How does a small helical protein grip a surface where arginines and an acidic side chain lie close together, among aromatic rings and glycine-containing stretches? Charges have to be placed with care, and nonpolar groups need something to rest against. That is the problem this site on a Brevundimonas nuclease sets for a 64-residue minibinder. Every structure and outcome here is computed rather than measured.

The target sequence: MTVALIGVMAFYVTLNWSPVGDPLPAQTAIAAMPTAIPDRATLACAVAYINDGDTLRCRDGTPIRLHAVAAREADETCSTGHPCPTATAASATHELTRLAAGRTIRCQPTGRSYNRVTAICWTPEGEEINCAMIRSGTALVWEKFERQAPLCRLR

The starting binder, our first lead: GYSDEELEQMFLASLKADGALDNVTDLSVENAYEDYKDAGVLTKEDAKRFYYVAERMLAEAQAQ

Co-folded model of the target and the binder:
Amino acid sequence: MTVALIGVMAFYVTLNWSPVGDPLPAQTAIAAMPTAIPDRATLACAVAYINDGDTLRCRDGTPIRLHAVAAREADETCSTGHPCPTATAASATHELTRLAAGRTIRCQPTGRSYNRVTAICWTPEGEEINCAMIRSGTALVWEKFERQAPLCRLR
Amino acid sequence: GYSDEELEQMFLASLKADGALDNVTDLSVENAYEDYKDAGVLTKEDAKRFYYVAERMLAEAQAQ
Repeated sequence: MTVALIGVMAFYVTLNWSPVGDPLPAQTAIAAMPTAIPDRATLACAVAYINDGDTLRCRDGTPIRLHAVAAREADETCSTGHPCPTATAASATHELTRLAAGRTIRCQPTGRSYNRVTAICWTPEGEEINCAMIRSGTALVWEKFERQAPLCRLR
Repeated sequence: GYSDEELEQMFLASLKADGALDNVTDLSVENAYEDYKDAGVLTKEDAKRFYYVAERMLAEAQAQ
């Protein structure tokens, strides 16, 4: 009886990597579904392709520049005045591709020019793409713009 | 390459196209820089000078 119960609990813990006891409040909160996409994310972008680690293009031709995200240029250099990550441009492009390529994402515009939208964007699952790029280490936060519209608000 | 005055006029043109002549911001500088760089009309050296000129004009506008 006692031995069988201990064996089952150990097996469960090793296979599921879950803490025992009362793990659900903290684990559930961390493992909870991604935050809901904000109502302010009024722009739907069916992603046509990824230009680099901070820019993508929608099927309707709209270029989206990720607000407050700085990745290396495609030639592995940094533009004058931009934060310059140590991560490669290729790694940033790969990460943004993983998050956004072939998907319809929702974006909150933070600025516009006549030919570009700067935005905070979310995956269909509700993960904030701008923050994910920074958390992955493939891009740097651009502090002056992040202060204007914060990323990763829940942290 | 472009003169400093020509670069200033290019930034003003970008501000006018964006409706931002009366409200120049950090984003105005980045939008203009990226647009002219992507259009391929700036050498790497002129792109550096453009960024410098536009940041100066931003600072002047913010000091008003």

The first variant combines L27F, D35E and Y51R. On binder helix 2, Leu27 rests against target Gly111, while Asp35 hydrogen-bonds to target Asn115 and pairs with Arg116. On helix 3, Tyr51 covers target Thr80 and Gly81. The variant ranks far worse and has no reliable bound structure, so the blame cannot be divided.

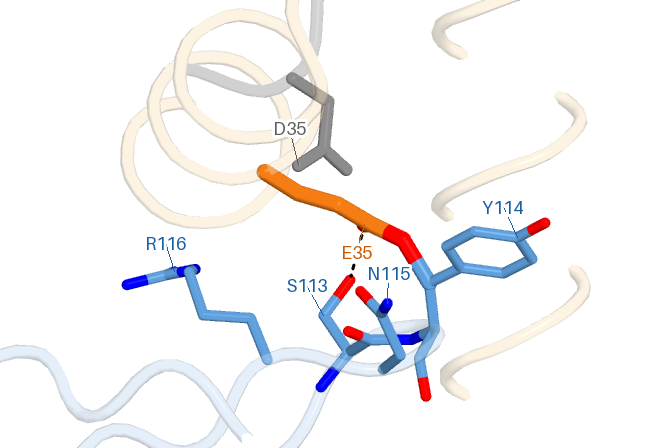
D35E near target Ser113, Tyr114, Asn115 and Arg116, with the old side chain gray, the new one orange and target residues blue. The close-ups each come from a single predicted structure, whose polar contacts are dashed; some don't hold up in repeat predictions, and the text doesn't count them.

A17L enlarges a helix 1 alanine that touches target Tyr114. Predicted binding is improved, making this the current lead. Leucine meets the same ring and probably covers it more fully, and binder Tyr52 gains contact with target Thr80.

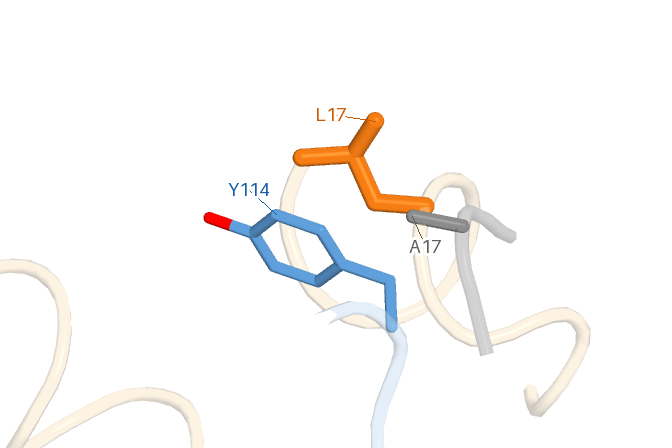
A17L beside target Tyr114.

Next come E34D and A54M. Binder Glu34, on helix 2, sits near the like charge of target Glu73, while Ala54 on helix 3 has no lasting target contact. The variant ranks better, and both changes are kept. Asp34 only grazes target Arg65 and Arg116, and Met54 finds no partner. Reduced repulsion may help in this setting, though neither change is tested alone.

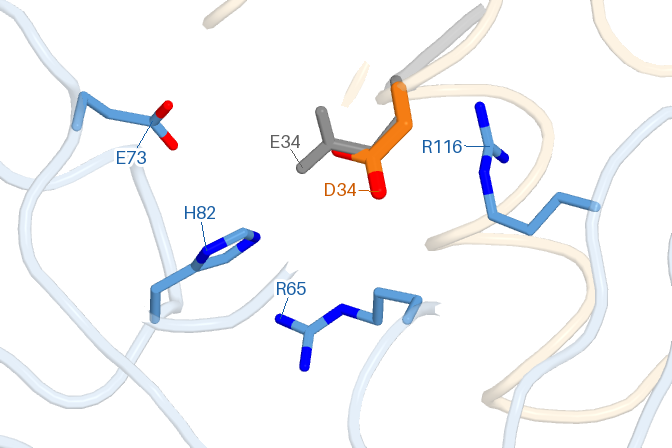
E34D among target Arg65, Glu73, His82 and Arg116.

D35S and Y51L replace the aspartate bonded to target Asn115 and Arg116 and the tyrosine lying on target Thr80, Gly81 and His82. The predicted effect is strongly negative, with no dependable placement of the binder. Shrinking both side chains may remove too much contact surface.

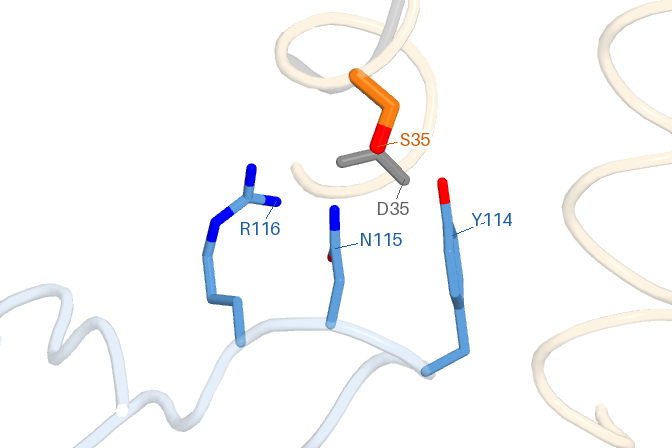
D35S overlaid on the earlier pose, near target Tyr114, Asn115 and Arg116.

D18E and E30D alter length while preserving charge. On helix 1, Asp18 touches target Ser113 and hydrogen-bonds to the Tyr114 backbone. On helix 2, Glu30 bonds to target His82 and lies against Trp142 and Phe145. The modelled interface deteriorates sharply. No convincing complex emerges, suggesting that reach matters at one or both positions.

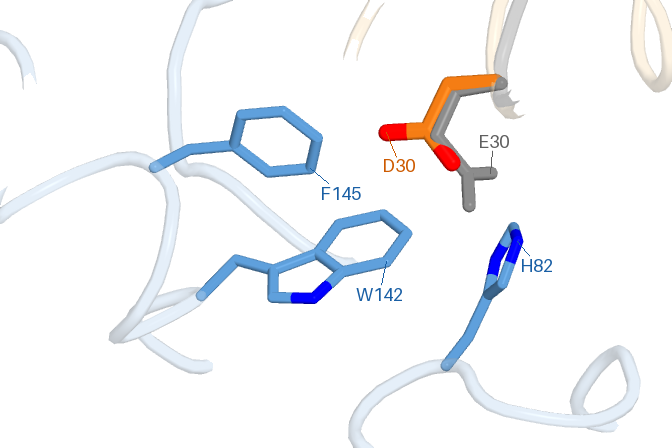
E30D overlaid on the earlier pose, with target His82, Trp142 and Phe145.

L27Q puts a polar amide where leucine meets target Gly111. It ranks far worse than the current lead, and the binder's position becomes uncertain. Glycine leaves its backbone exposed, and leucine plausibly makes a better cover for it than a flexible, water-loving side chain.

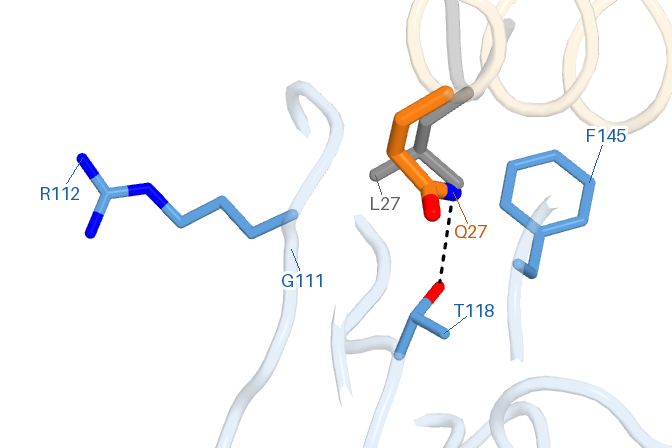
L27Q near target Gly111, Arg112, Thr118 and Phe145.

D35T removes the charge from the residue that engages target Asn115 and Arg116. The predicted effect is positive, and this becomes the current lead. Threonine keeps the Asn115 hydrogen bond, while binder Asp34 takes over the salt bridge to target Arg116. Position 35 apparently needs no charge when a neighbor can supply it.

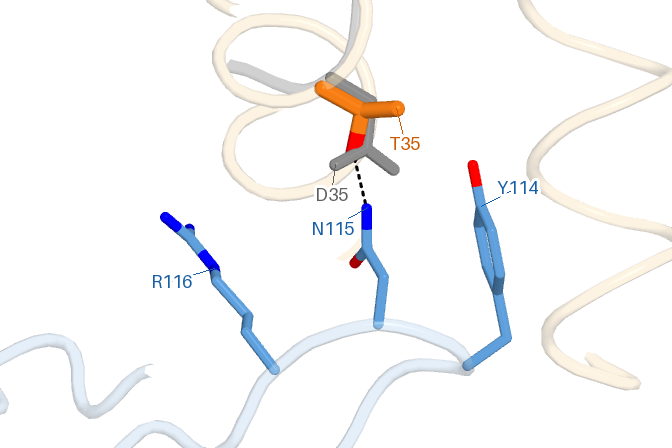
D35T beside target Tyr114, Asn115 and Arg116.

K48D reverses the charge of a helix 3 lysine resting on target Thr80. Predicted binding is essentially unchanged, and the change is not kept. Asp48 hydrogen-bonds to that threonine and binder Asp26 pairs with target Lys144, but binder Lys44 loses its salt bridge to target Asp75. These shifts may cancel.

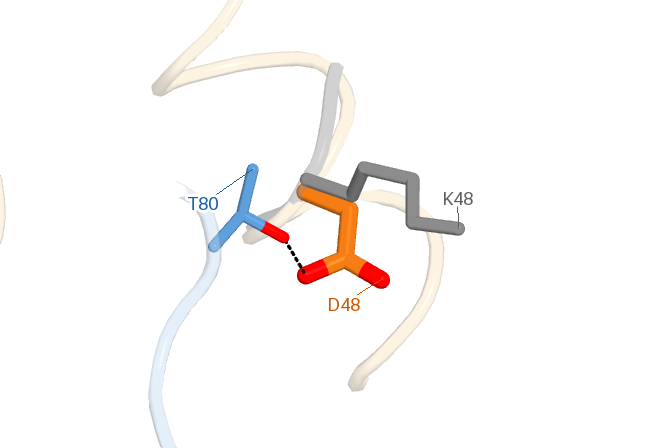
K48D next to target Thr80.

K48D returns alongside Y2K and D38E. Lys48 touches target Thr80, whereas Tyr2, in the binder's opening loop, and Asp38, on helix 2, have no regular partner in the current lead. This combination ranks worse. Asp48 again bonds to the threonine, Lys2 stays free, and Glu38 brushes target Arg57. Binder Glu30 loses its packing against target His82, which might contribute.

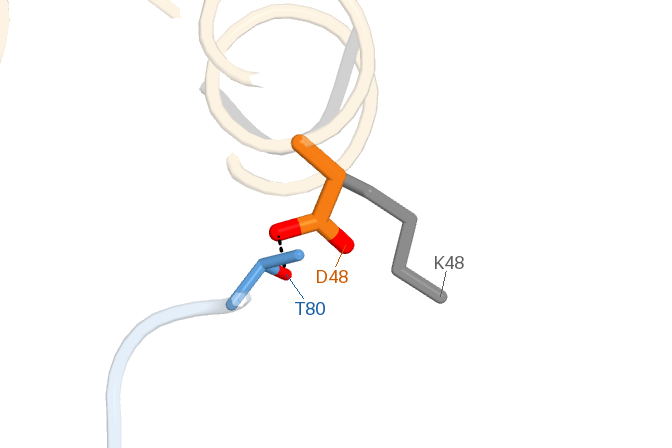
K48D, as part of this combination, with target Thr80.

S3T adds a methyl group to a binder loop residue that lies off the interface. The predicted effect is about neutral, so the current lead stands. Threonine also stays clear of the target, which likely explains the indifference.

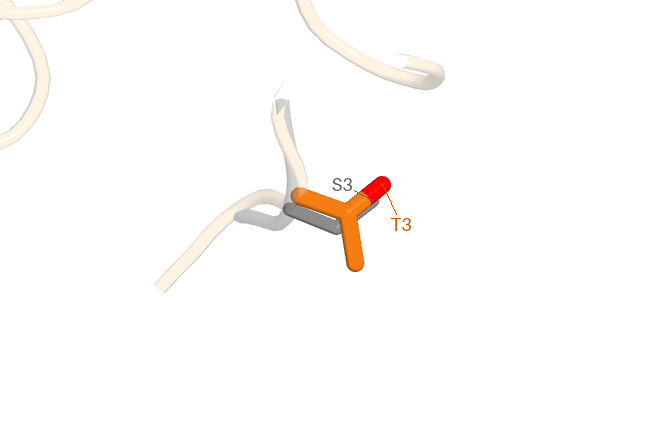
S3T, with no target residue close enough to draw.

Another variant joins Q9A, on helix 1, with L27Q and D38E. Of the old residues, only Leu27 consistently touches the target, at Gly111. Predicted binding is greatly reduced. Ala9 remains unengaged, Gln27 moves onto target Phe145, and Glu38 pairs with target Arg116. Binder Asn31 and Asp34 lose their bonds to that arginine, and Thr35 loses its bond to target Asn115. L27Q was damaging alone and may be enough to explain this.

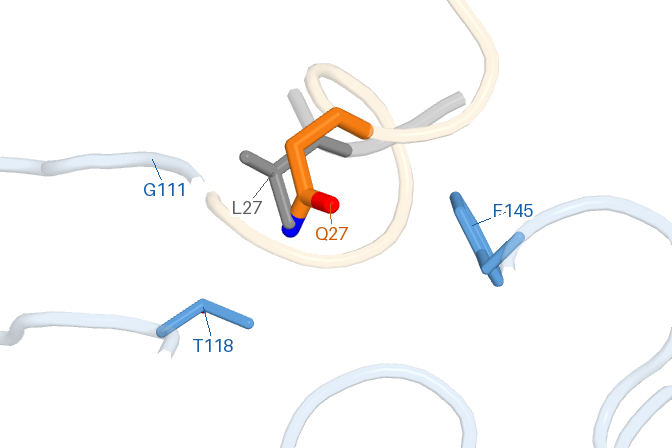
L27Q among target Gly111, Thr118 and Phe145.

K16E, D38E and V53I change one residue on each binder helix, none in sustained contact with the target. The variant is predicted to bind much more weakly. The new side chains are equally unengaged, and binder Asp26 even gains a salt bridge to target Lys144. The contacts do not explain this result.

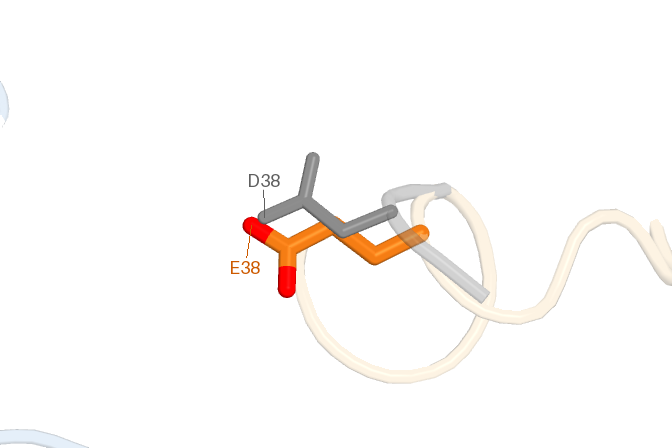
D38E, with no target residue within drawing range.

E30Q, K44R and Y51R all act at the interface. Glu30 meets target His82, Trp142 and Phe145, Lys44 on helix 3 pairs with target Asp75, and Tyr51 covers target Thr80 and Gly81. The variant ranks far worse and yields no trustworthy complex. Both variants containing Y51R have ended this way, which casts suspicion on that change without isolating it.

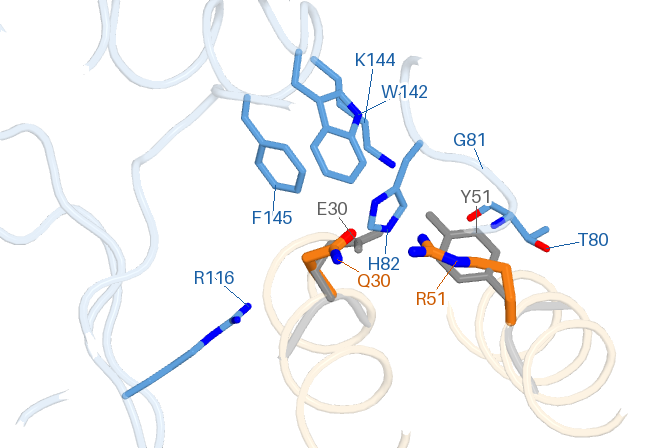
E30Q and Y51R overlaid on the earlier pose, near target Thr80, Gly81, His82, Trp142 and Phe145.

D26E lengthens a helix 2 acid nestled against target Lys144 and Phe145. The predicted effect is large and negative. Yet glutamate keeps both contacts and adds a hydrogen bond to target Gln148, so the contacts leave the preference for aspartate unexplained.

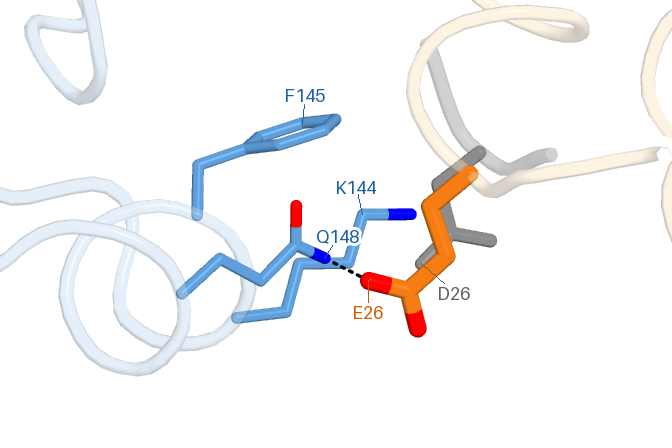
D26E beside target Lys144, Phe145 and Gln148.

D34Y and Y51L replace the acid paired with target Arg116 and the ring over target Thr80 and Gly81. The modelled interface deteriorates. The binder shifts, with Tyr34 lying against target Arg65 and Trp142 and bonding to His82, and Leu51 meeting target Gly81 and Trp142. Binder Asp18 lets go of target Ser113 and Tyr114. The new packing probably fails to repay the lost polar contacts.

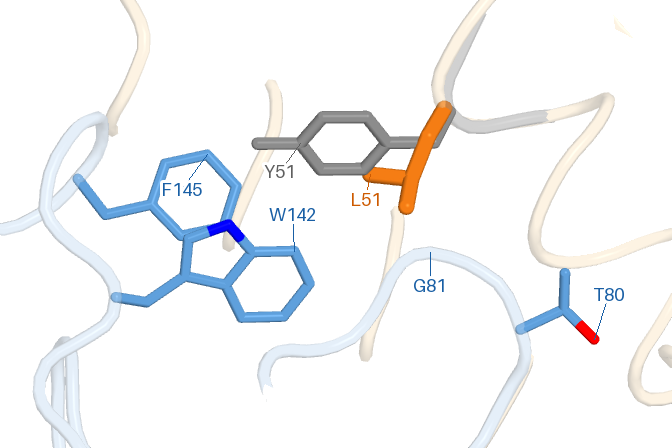
Y51L with the old binder overlaid on the new pose, near target Thr80, Gly81, Trp142 and Phe145.

E30Q, D34E and T35D rework helix 2, where Glu30 contacts target His82, Trp142 and Phe145, Asp34 pairs with target Arg116, and Thr35 bonds to target Asn115. The variant is predicted to bind more tightly and becomes the current lead. Gln30 stays on the tryptophan and phenylalanine, and Asp35 keeps the asparagine bond. Glu34 takes over the hydrogen bond to target His82 and forms salt bridges with Arg65 and Arg116. Binder positions 34 and 35 are back to their starting residues. Neutralizing position 30 may let the longer acid settle between the arginines, though the three changes share the credit.

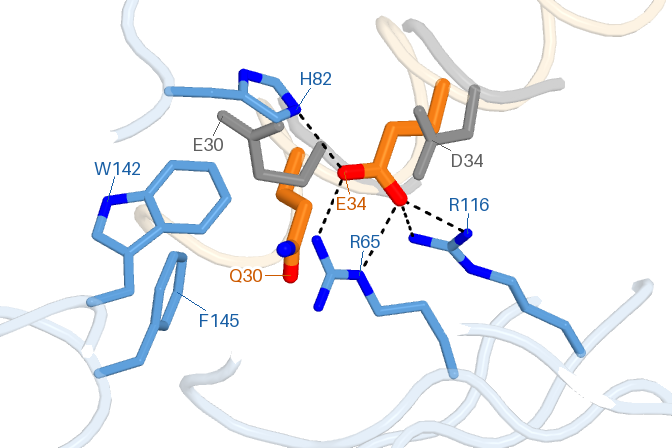
E30Q and D34E with target Arg65, His82, Arg116, Trp142 and Phe145.

This last variant is the best overall. It ranks far better than the start and has a confidently modelled interface, with net changes of only A17L, E30Q and A54M.

The final sequence: GYSDEELEQMFLASLKLDGALDNVTDLSVQNAYEDYKDAGVLTKEDAKRFYYVMERMLAEAQAQ

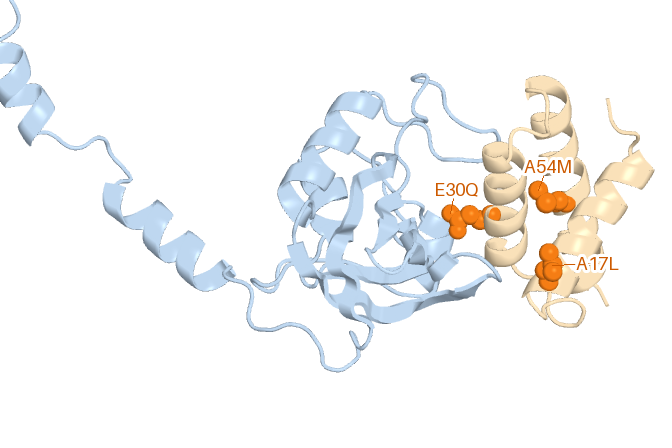
The final complex, with the target pale blue, the binder pale orange and side chains that differ from the start as orange spheres.

The predictions favor a binder whose second helix carries most of the interface. They favor a short acid at 26 against target Lys144 and Phe145, leucine at 27 over target Gly111, and glutamine at 30 along target Trp142 and Phe145, combined with glutamate at 34 between target Arg65 and Arg116. Position 35 can hydrogen-bond to target Asn115 as aspartate or threonine, depending on its neighbors. Binder Asn31 and Tyr33, never varied, add bonds to target Arg116 and the Thr80 backbone. On the flanks, Leu17 and Asp18 hold target Tyr114 by its ring and backbone, while Tyr51 and Tyr52 cover the target loop around Thr80.

The predictions disfavor glutamine at binder position 27 and a longer acid at 26. Replacing Tyr51, lengthening Asp18 or Asp38, and shortening residue 30 also look risky, though these appear only in combinations. At this site, preserving charge is no guarantee of preserving predicted binding, because side-chain length and neighboring residues matter too.